Student: This site on a helix-turn-helix domain protein features a tyrosine at the end of a helix, with several antibody side chains gathered around it. Here are the sequences.

Target: MLGGDRLKFLRIYHSLTQKHMAECLGCSTRWIKGIERCEVIPTEKMYHDWLDCCYGLLKPREEKKTSKKAKVKNNSVKQ

Starting antibody Fv: VH: QVQLQESGPGLVKPSETLSLTCTVSGGSISSRNYVWTWIRQSPGKGLEWIGHINHRGATKYNPSLKSRLTISIDTSKTQFSLKLSSVTAADTAIYYCVREDVTTGFDIWGQGTMVTVSS VL: DIQMTQSPSSLSASVGDRVTITCQASQDIRNFLNWYQQKPGKAPKLLIYDASKLHTGVPSRFSGSGSGTDFTFTISSLQPEDIATYFCQHLYLMPPAFGGGTKVEIK

A model of the two together, with the target as the first chain:
Amino acid sequence: MLGGDRLKFLRIYHSLTQKHMAECLGCSTRWIKGIERCEVIPTEKMYHDWLDCCYGLLKPREEKKTSKKAKVKNNSVKQ
Amino acid sequence: QVQLQESGPGLVKPSETLSLTCTVSGGSISSRNYVWTWIRQSPGKGLEWIGHINHRGATKYNPSLKSRLTISIDTSKTQFSLKLSSVTAADTAIYYCVREDVTTGFDIWGQGTMVTVSS
Amino acid sequence: DIQMTQSPSSLSASVGDRVTITCQASQDIRNFLNWYQQKPGKAPKLLIYDASKLHTGVPSRFSGSGSGTDFTFTISSLQPEDIATYFCQHLYLMPPAFGGGTKVEIK
């Protein structure tokens, strides 16, 4: 599993914002920043999703009108 | 010990399709930690990144070549391939298949194969 | 796109000399820069990644430094087997790009 420095490197290399990554992973940008500062250790699933997001296998979710469970904030990443 | 070997025709006619295959031996092609890459080197020019494919088939292409370029992967044969359509003399180069380690960079290279575009 | 400019384009030096090659990026690339060695008739070989980290099995006479736009590659004591062309390459933004190379010869 890559450290937070290398995950940040991959995001930048793929021209992704922290908000784009947060939306891919379904988390806040604060969580992304914590991972990149090595303050939080990502789970194995978050690590795989990070790589999949970088390499185009996982896309940011658009805001959807669905059940009340879908009242998450719009991310800052445009689609 | 992982080794990469390019194969394909060394001579291609203008307007036709350049087609190369890279065979990966001594290791798996299925890791998230590696990206399978094509790079070319023109005589007298520097090195040029063509594009890459990951273990699940996701691709990225150099914008300058994207409209003519297809990279594909066959994990059962441990191979990935390059097709470049509508070639011209500008596509004459040594073509390398390359393993990109996501932590370091282009860490394992094939020996390269010369492709000449000529009538 | 990010352009990489190497200098010099070629140099000749004696065995045991200190050799220095520079690389300049057209914009800030932090430390996301690699150095490669290409011996005549061979594929390039990764020597240094992240500007200063030696790749596995690379002799300690090779080193790198710099960040931002200006980077330096050094061979502390040139050996006969170091006859090669050396390339810098950024991995800051896609597409990655290589410098034009520096050919190193022995006098």

Tutor: That is Y55, numbering sequentially along each chain. Antibody residues carry VH or VL; the rest are the target's. Every structure and outcome here is computed by a structure prediction model, with no binding measured.

Student: VH V35, in CDR-H1, rests against Y55. Is VH V35P predicted to bind better, worse or the same?

Tutor: Better, so it becomes the parent sequence. Proline still meets Y55, and the backbone of VH R32 gains a hydrogen bond to that residue, though VH T103 leaves L2. Proline restricts the backbone, which may hold the loop in a useful shape.

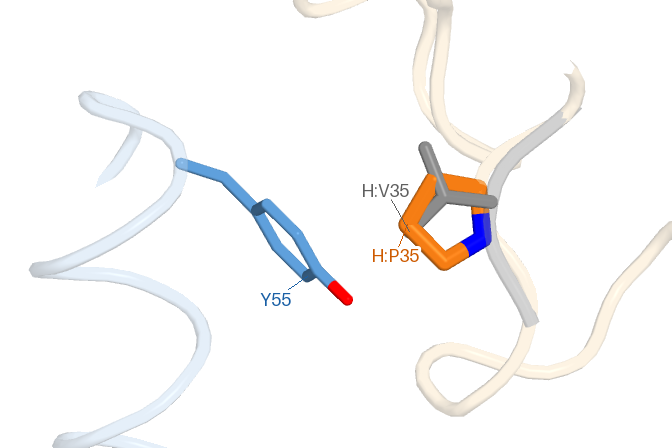
VH V35P beside Y55, with the old side chain gray, the new one orange and target residues blue. The close-ups each come from a single predicted structure, whose polar contacts are dashed; only those that persist from model to model count as bonds in the text.

Student: VH N54 in CDR-H2 touches Y55, while VH V102 in CDR-H3 touches L2 and L10 and hydrogen-bonds to R6 through its backbone. How do VH N54Y and VH V102I together affect predicted affinity?

Tutor: It increases, and both are kept. The tyrosine lies against Y55; the isoleucine meets L2 and L51, without the L10 and R6 contacts. VH N33 loses a hydrogen bond to Y47, and VL L91 leaves F9. Larger side chains may fill the site better, but neither substitution can be credited alone.

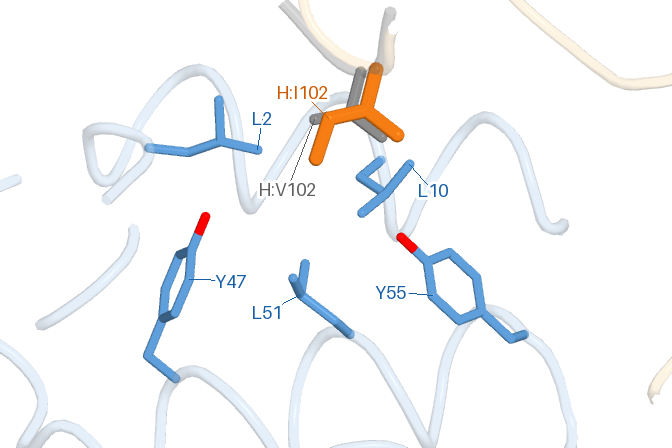
VH V102I among L2, L10, Y47, L51 and Y55.

Student: VH R32 lies against H48 and L51 and forms a salt bridge with D52; VH N33 now has no stable contact. Could VH R32M with VH N33K cost some grip?

Tutor: Yes, the modelled grip loosens, so we drop them. Neither new residue holds on to the target. Methionine cannot pair with D52, a plausible cause, although the lysine may contribute.

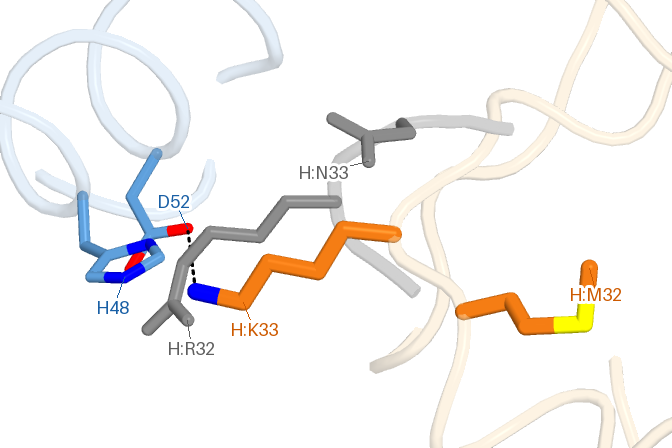
VH R32M and VH N33K near H48 and D52, with the old binder overlaid on the new pose.

Student: VH Y54 sits against Y55. Is predicted binding worse or better with VH Y54R?

Tutor: Far worse, and tyrosine stays. Arginine forms a salt bridge with D52 and touches Y55 and L57, while VH R32 leaves L51. Those contacts hardly explain the drop; perhaps an aromatic ring fits here better than a flexible, charged chain.

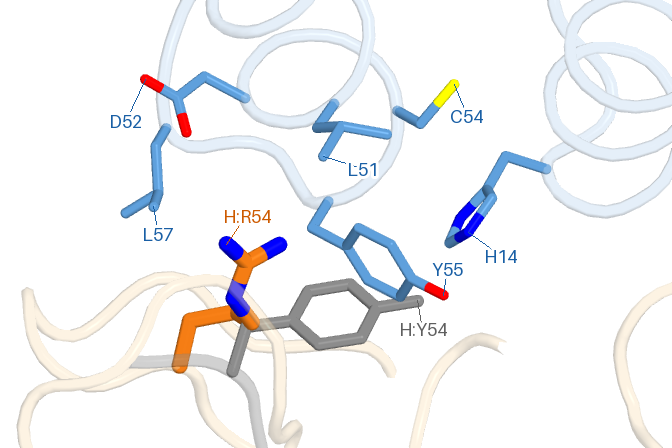
VH Y54R with D52, Y55 and L57 nearby.

Student: VH A58 touches G56 and L57, and VL Y92 in CDR-L3 grazes F9, I12 and Y13. Do you expect VH A58G with VL Y92H to push affinity up or down?

Tutor: Down, in the model, so neither is kept. Glycine only brushes Y55 and L57, and histidine I12 and Y13. VH R32 trades its D52 salt bridge for a hydrogen bond to H48. Losing alanine's methyl group may matter, but the effects cannot be separated.

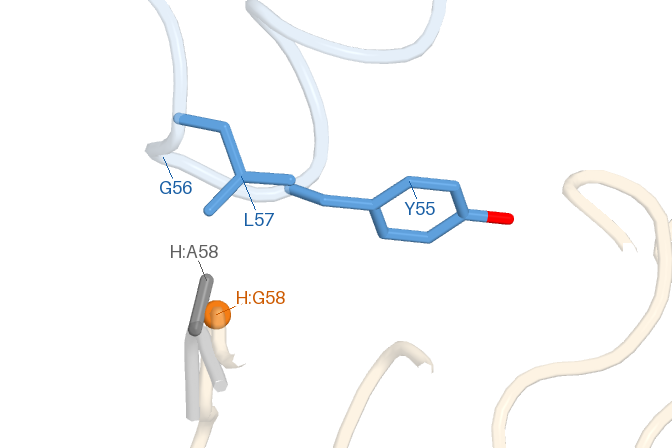
VH A58G beside Y55, G56 and L57.

Student: VL M94 lies against Y13 and H14, with a backbone-to-backbone hydrogen bond to Y13. How does VL M94F compare with the parent sequence?

Tutor: Its predicted binding is far worse, so methionine stays. The backbone bond survives, and VH I102 gains one to R6, but the packing on Y13 and H14 disappears. A rigid ring probably cannot settle where flexible methionine does.

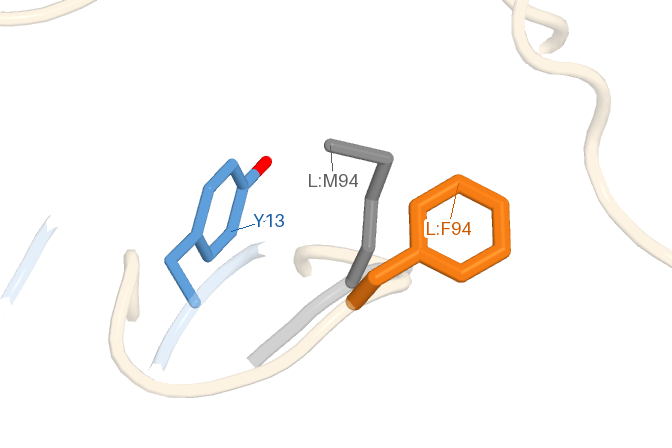
VL M94F near Y13, with the old binder overlaid on the new pose.

Student: VL L91 rests on Y13, and VL Y92 makes only those glancing contacts. Evaluate VL L91G with VL Y92L.

Tutor: There is no discernible effect on computed affinity, and the parent sequence stands. Glycine scarcely reaches Y13, while the new leucine settles against F9. A gain may offset a loss, or neither side chain may matter much.

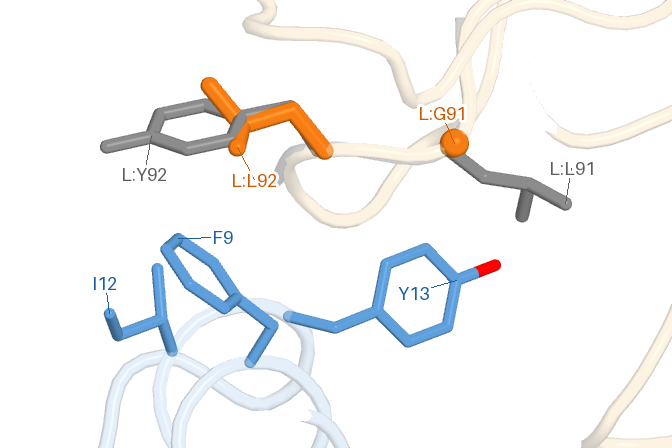
VL L91G and VL Y92L beside F9, I12 and Y13.

Student: VH Y54 contacts Y55, and VL P96 in CDR-L3 contacts Y13. Could VH Y54G with VL P96I weaken the hold?

Tutor: Yes, the predicted hold is far weaker, and the mutant is discarded. The model cannot place the antibody reliably, so there are no contacts to trust. Disturbing the partners of both target tyrosines at once may be too much.

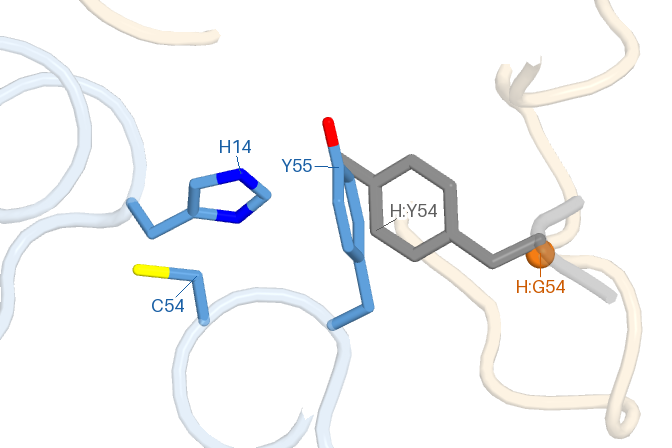
VH Y54G with H14, C54 and Y55.

Student: Is binding expected to be worse or better with VL P96I alone, replacing that proline against Y13?

Tutor: Worse, so proline stays. Isoleucine still meets Y13, which also gains a hydrogen bond from VH E100 and contact with VL L93. The contacts don't explain the decline; proline may shape the loop. The double mutant fares worse still, suggesting that VH Y54G adds harm.

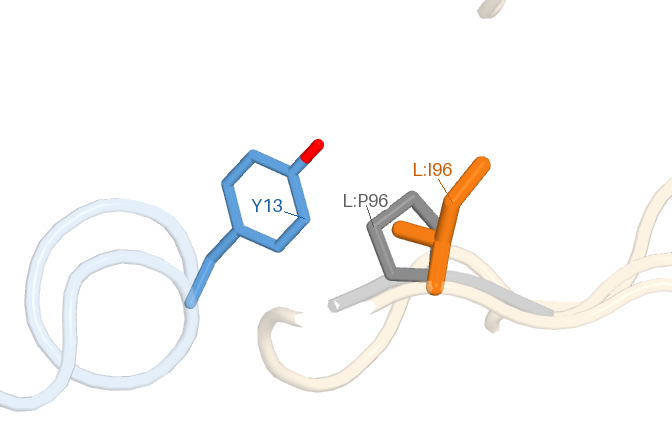
VL P96I beside Y13.

Student: VH R56 in CDR-H2 forms a salt bridge with D52 and touches L57. Which way do you think VH R56F moves affinity?

Tutor: Sharply down, by the prediction, so it is dropped. Phenylalanine meets Y55 and L57, but the antibody shifts. VH R32 leaves H48 and L51, and VH A58 leaves L57. VH E100 bonding to Y13 and VL L91 reaching F9 apparently cannot offset the shift and the lost charge pair.

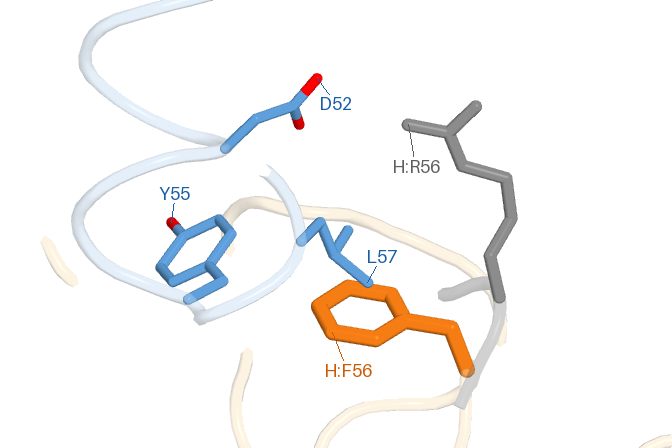
VH R56F near D52, Y55 and L57.

Student: VL L93 sits against I12. Is VL L93M predicted to be better, worse or the same?

Tutor: Worse, and leucine remains. Methionine leaves I12 and just skims Y13. Branched leucine probably fits that hydrophobic spot more snugly.

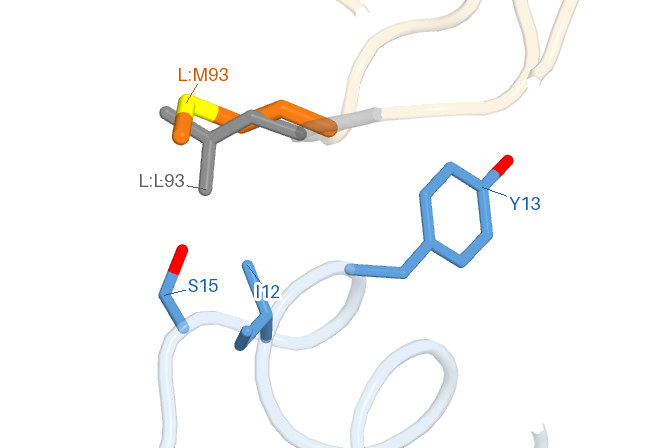
VL L93M near I12, Y13 and S15.

Student: VH T103 in CDR-H3 hydrogen-bonds to R6 through its backbone. What does VH T103S do to computed affinity?

Tutor: It increases, and serine joins the parent sequence. The bond remains, while VH I102 gains its own backbone bond to R6 and contact with L10. Removing a methyl group may let the loop sit closer.

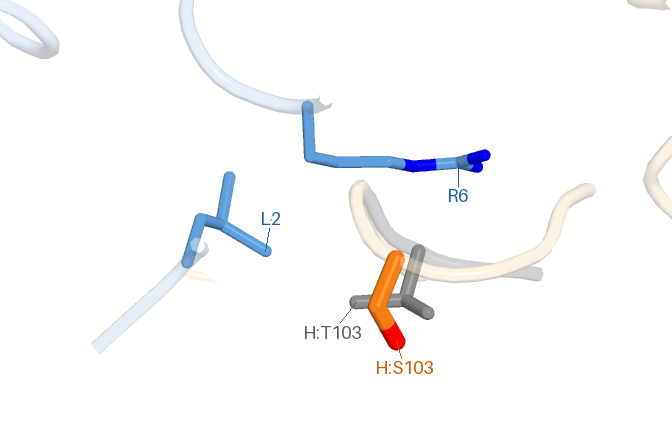
VH T103S with L2 and R6.

Student: VL R30 in CDR-L1 sits close to K8, another positive charge. Could VL R30S cost any grip?

Tutor: No, the predicted grip stays about as before, and arginine is retained. Serine removes the like-charge pairing and touches F9, so any repulsion was probably minor.

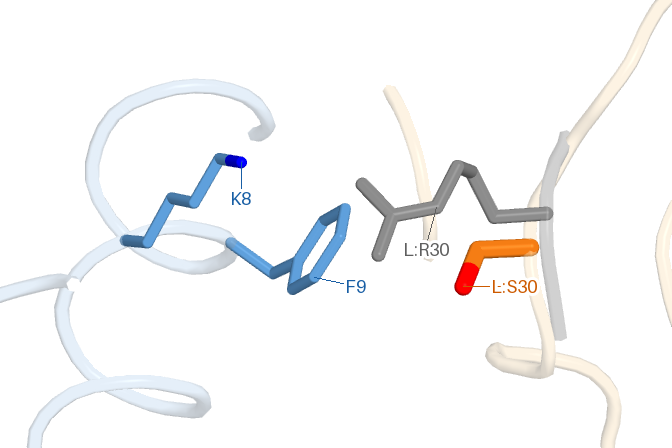
VL R30S near K8 and F9.

Student: VH H55 in CDR-H2 has no lasting target contact. Is modelled binding worse or better with VH H55R?

Tutor: Better, and it is carried forward. Arginine pairs with D52 and lies against L57. VH Y54 now touches and hydrogen-bonds to D52, and VH H52 meets Y55. Meanwhile, VH R56 gives up its salt bridge, VH R32 its backbone bond to Y55, and VH I102 its L10 contact. The reorganized network around D52 seems to outweigh those losses.

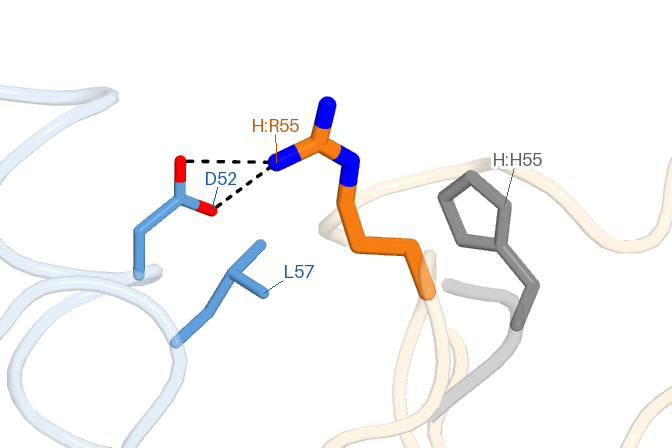
VH H55R beside D52 and L57.

Student: VH I102 now touches L2, L51 and Y55. Would you expect VH I102N to push affinity up or down?

Tutor: Neither, the prediction suggests, so isoleucine stays. Asparagine keeps only L2, and VL M94 leaves H14. Evidently this position's hydrophobic contacts may matter less than they appear to.

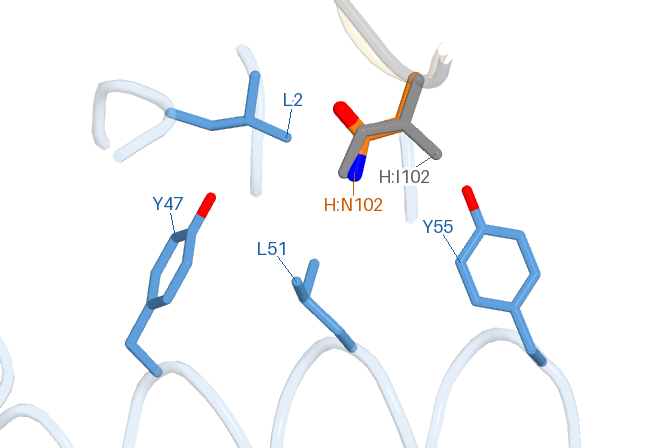
VH I102N among L2, Y47, L51 and Y55.

Student: Which design comes out best overall?

Tutor: The one with VH V35P, N54Y, H55R, V102I and T103S, and VL unchanged. It is predicted to bind far better than the start, with a confidently modelled interface.

Its sequence: VH: QVQLQESGPGLVKPSETLSLTCTVSGGSISSRNYPWTWIRQSPGKGLEWIGHIYRRGATKYNPSLKSRLTISIDTSKTQFSLKLSSVTAADTAIYYCVREDISTGFDIWGQGTMVTVSS VL: DIQMTQSPSSLSASVGDRVTITCQASQDIRNFLNWYQQKPGKAPKLLIYDASKLHTGVPSRFSGSGSGTDFTFTISSLQPEDIATYFCQHLYLMPPAFGGGTKVEIK

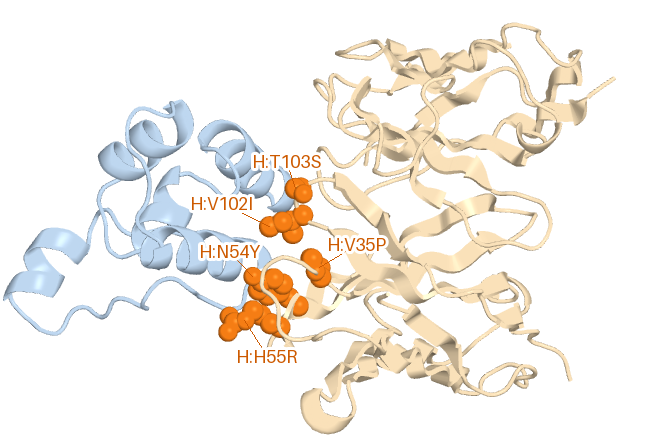
The final complex, with the target pale blue, the binder pale orange and changed side chains as orange spheres.

Student: So what does this target want from a binder?

Tutor: The predictions favor rings around Y55, especially proline at VH 35 and tyrosine at VH 54. Around D52 and L57, they favor arginines at VH 32, 55 and 56. On the other side, Y13 and H14 suit flexible methionine at VL 94, with proline at VL 96 and leucine at VL 93 against I12. R6 takes a backbone hydrogen bond from a small serine at VH 103 and a salt bridge from VL D50, which is never varied. VH 102 and VL 30 look tolerant, as do VL 91 and 92 when changed together.

The predictions argue against phenylalanine at VH 56 or VL 94, arginine or probably glycine at VH 54, methionine at VL 93 and isoleucine at VL 96. A salt bridge to D52 is no guarantee: arginine improves predicted binding at VH 55, yet greatly harms it one position earlier.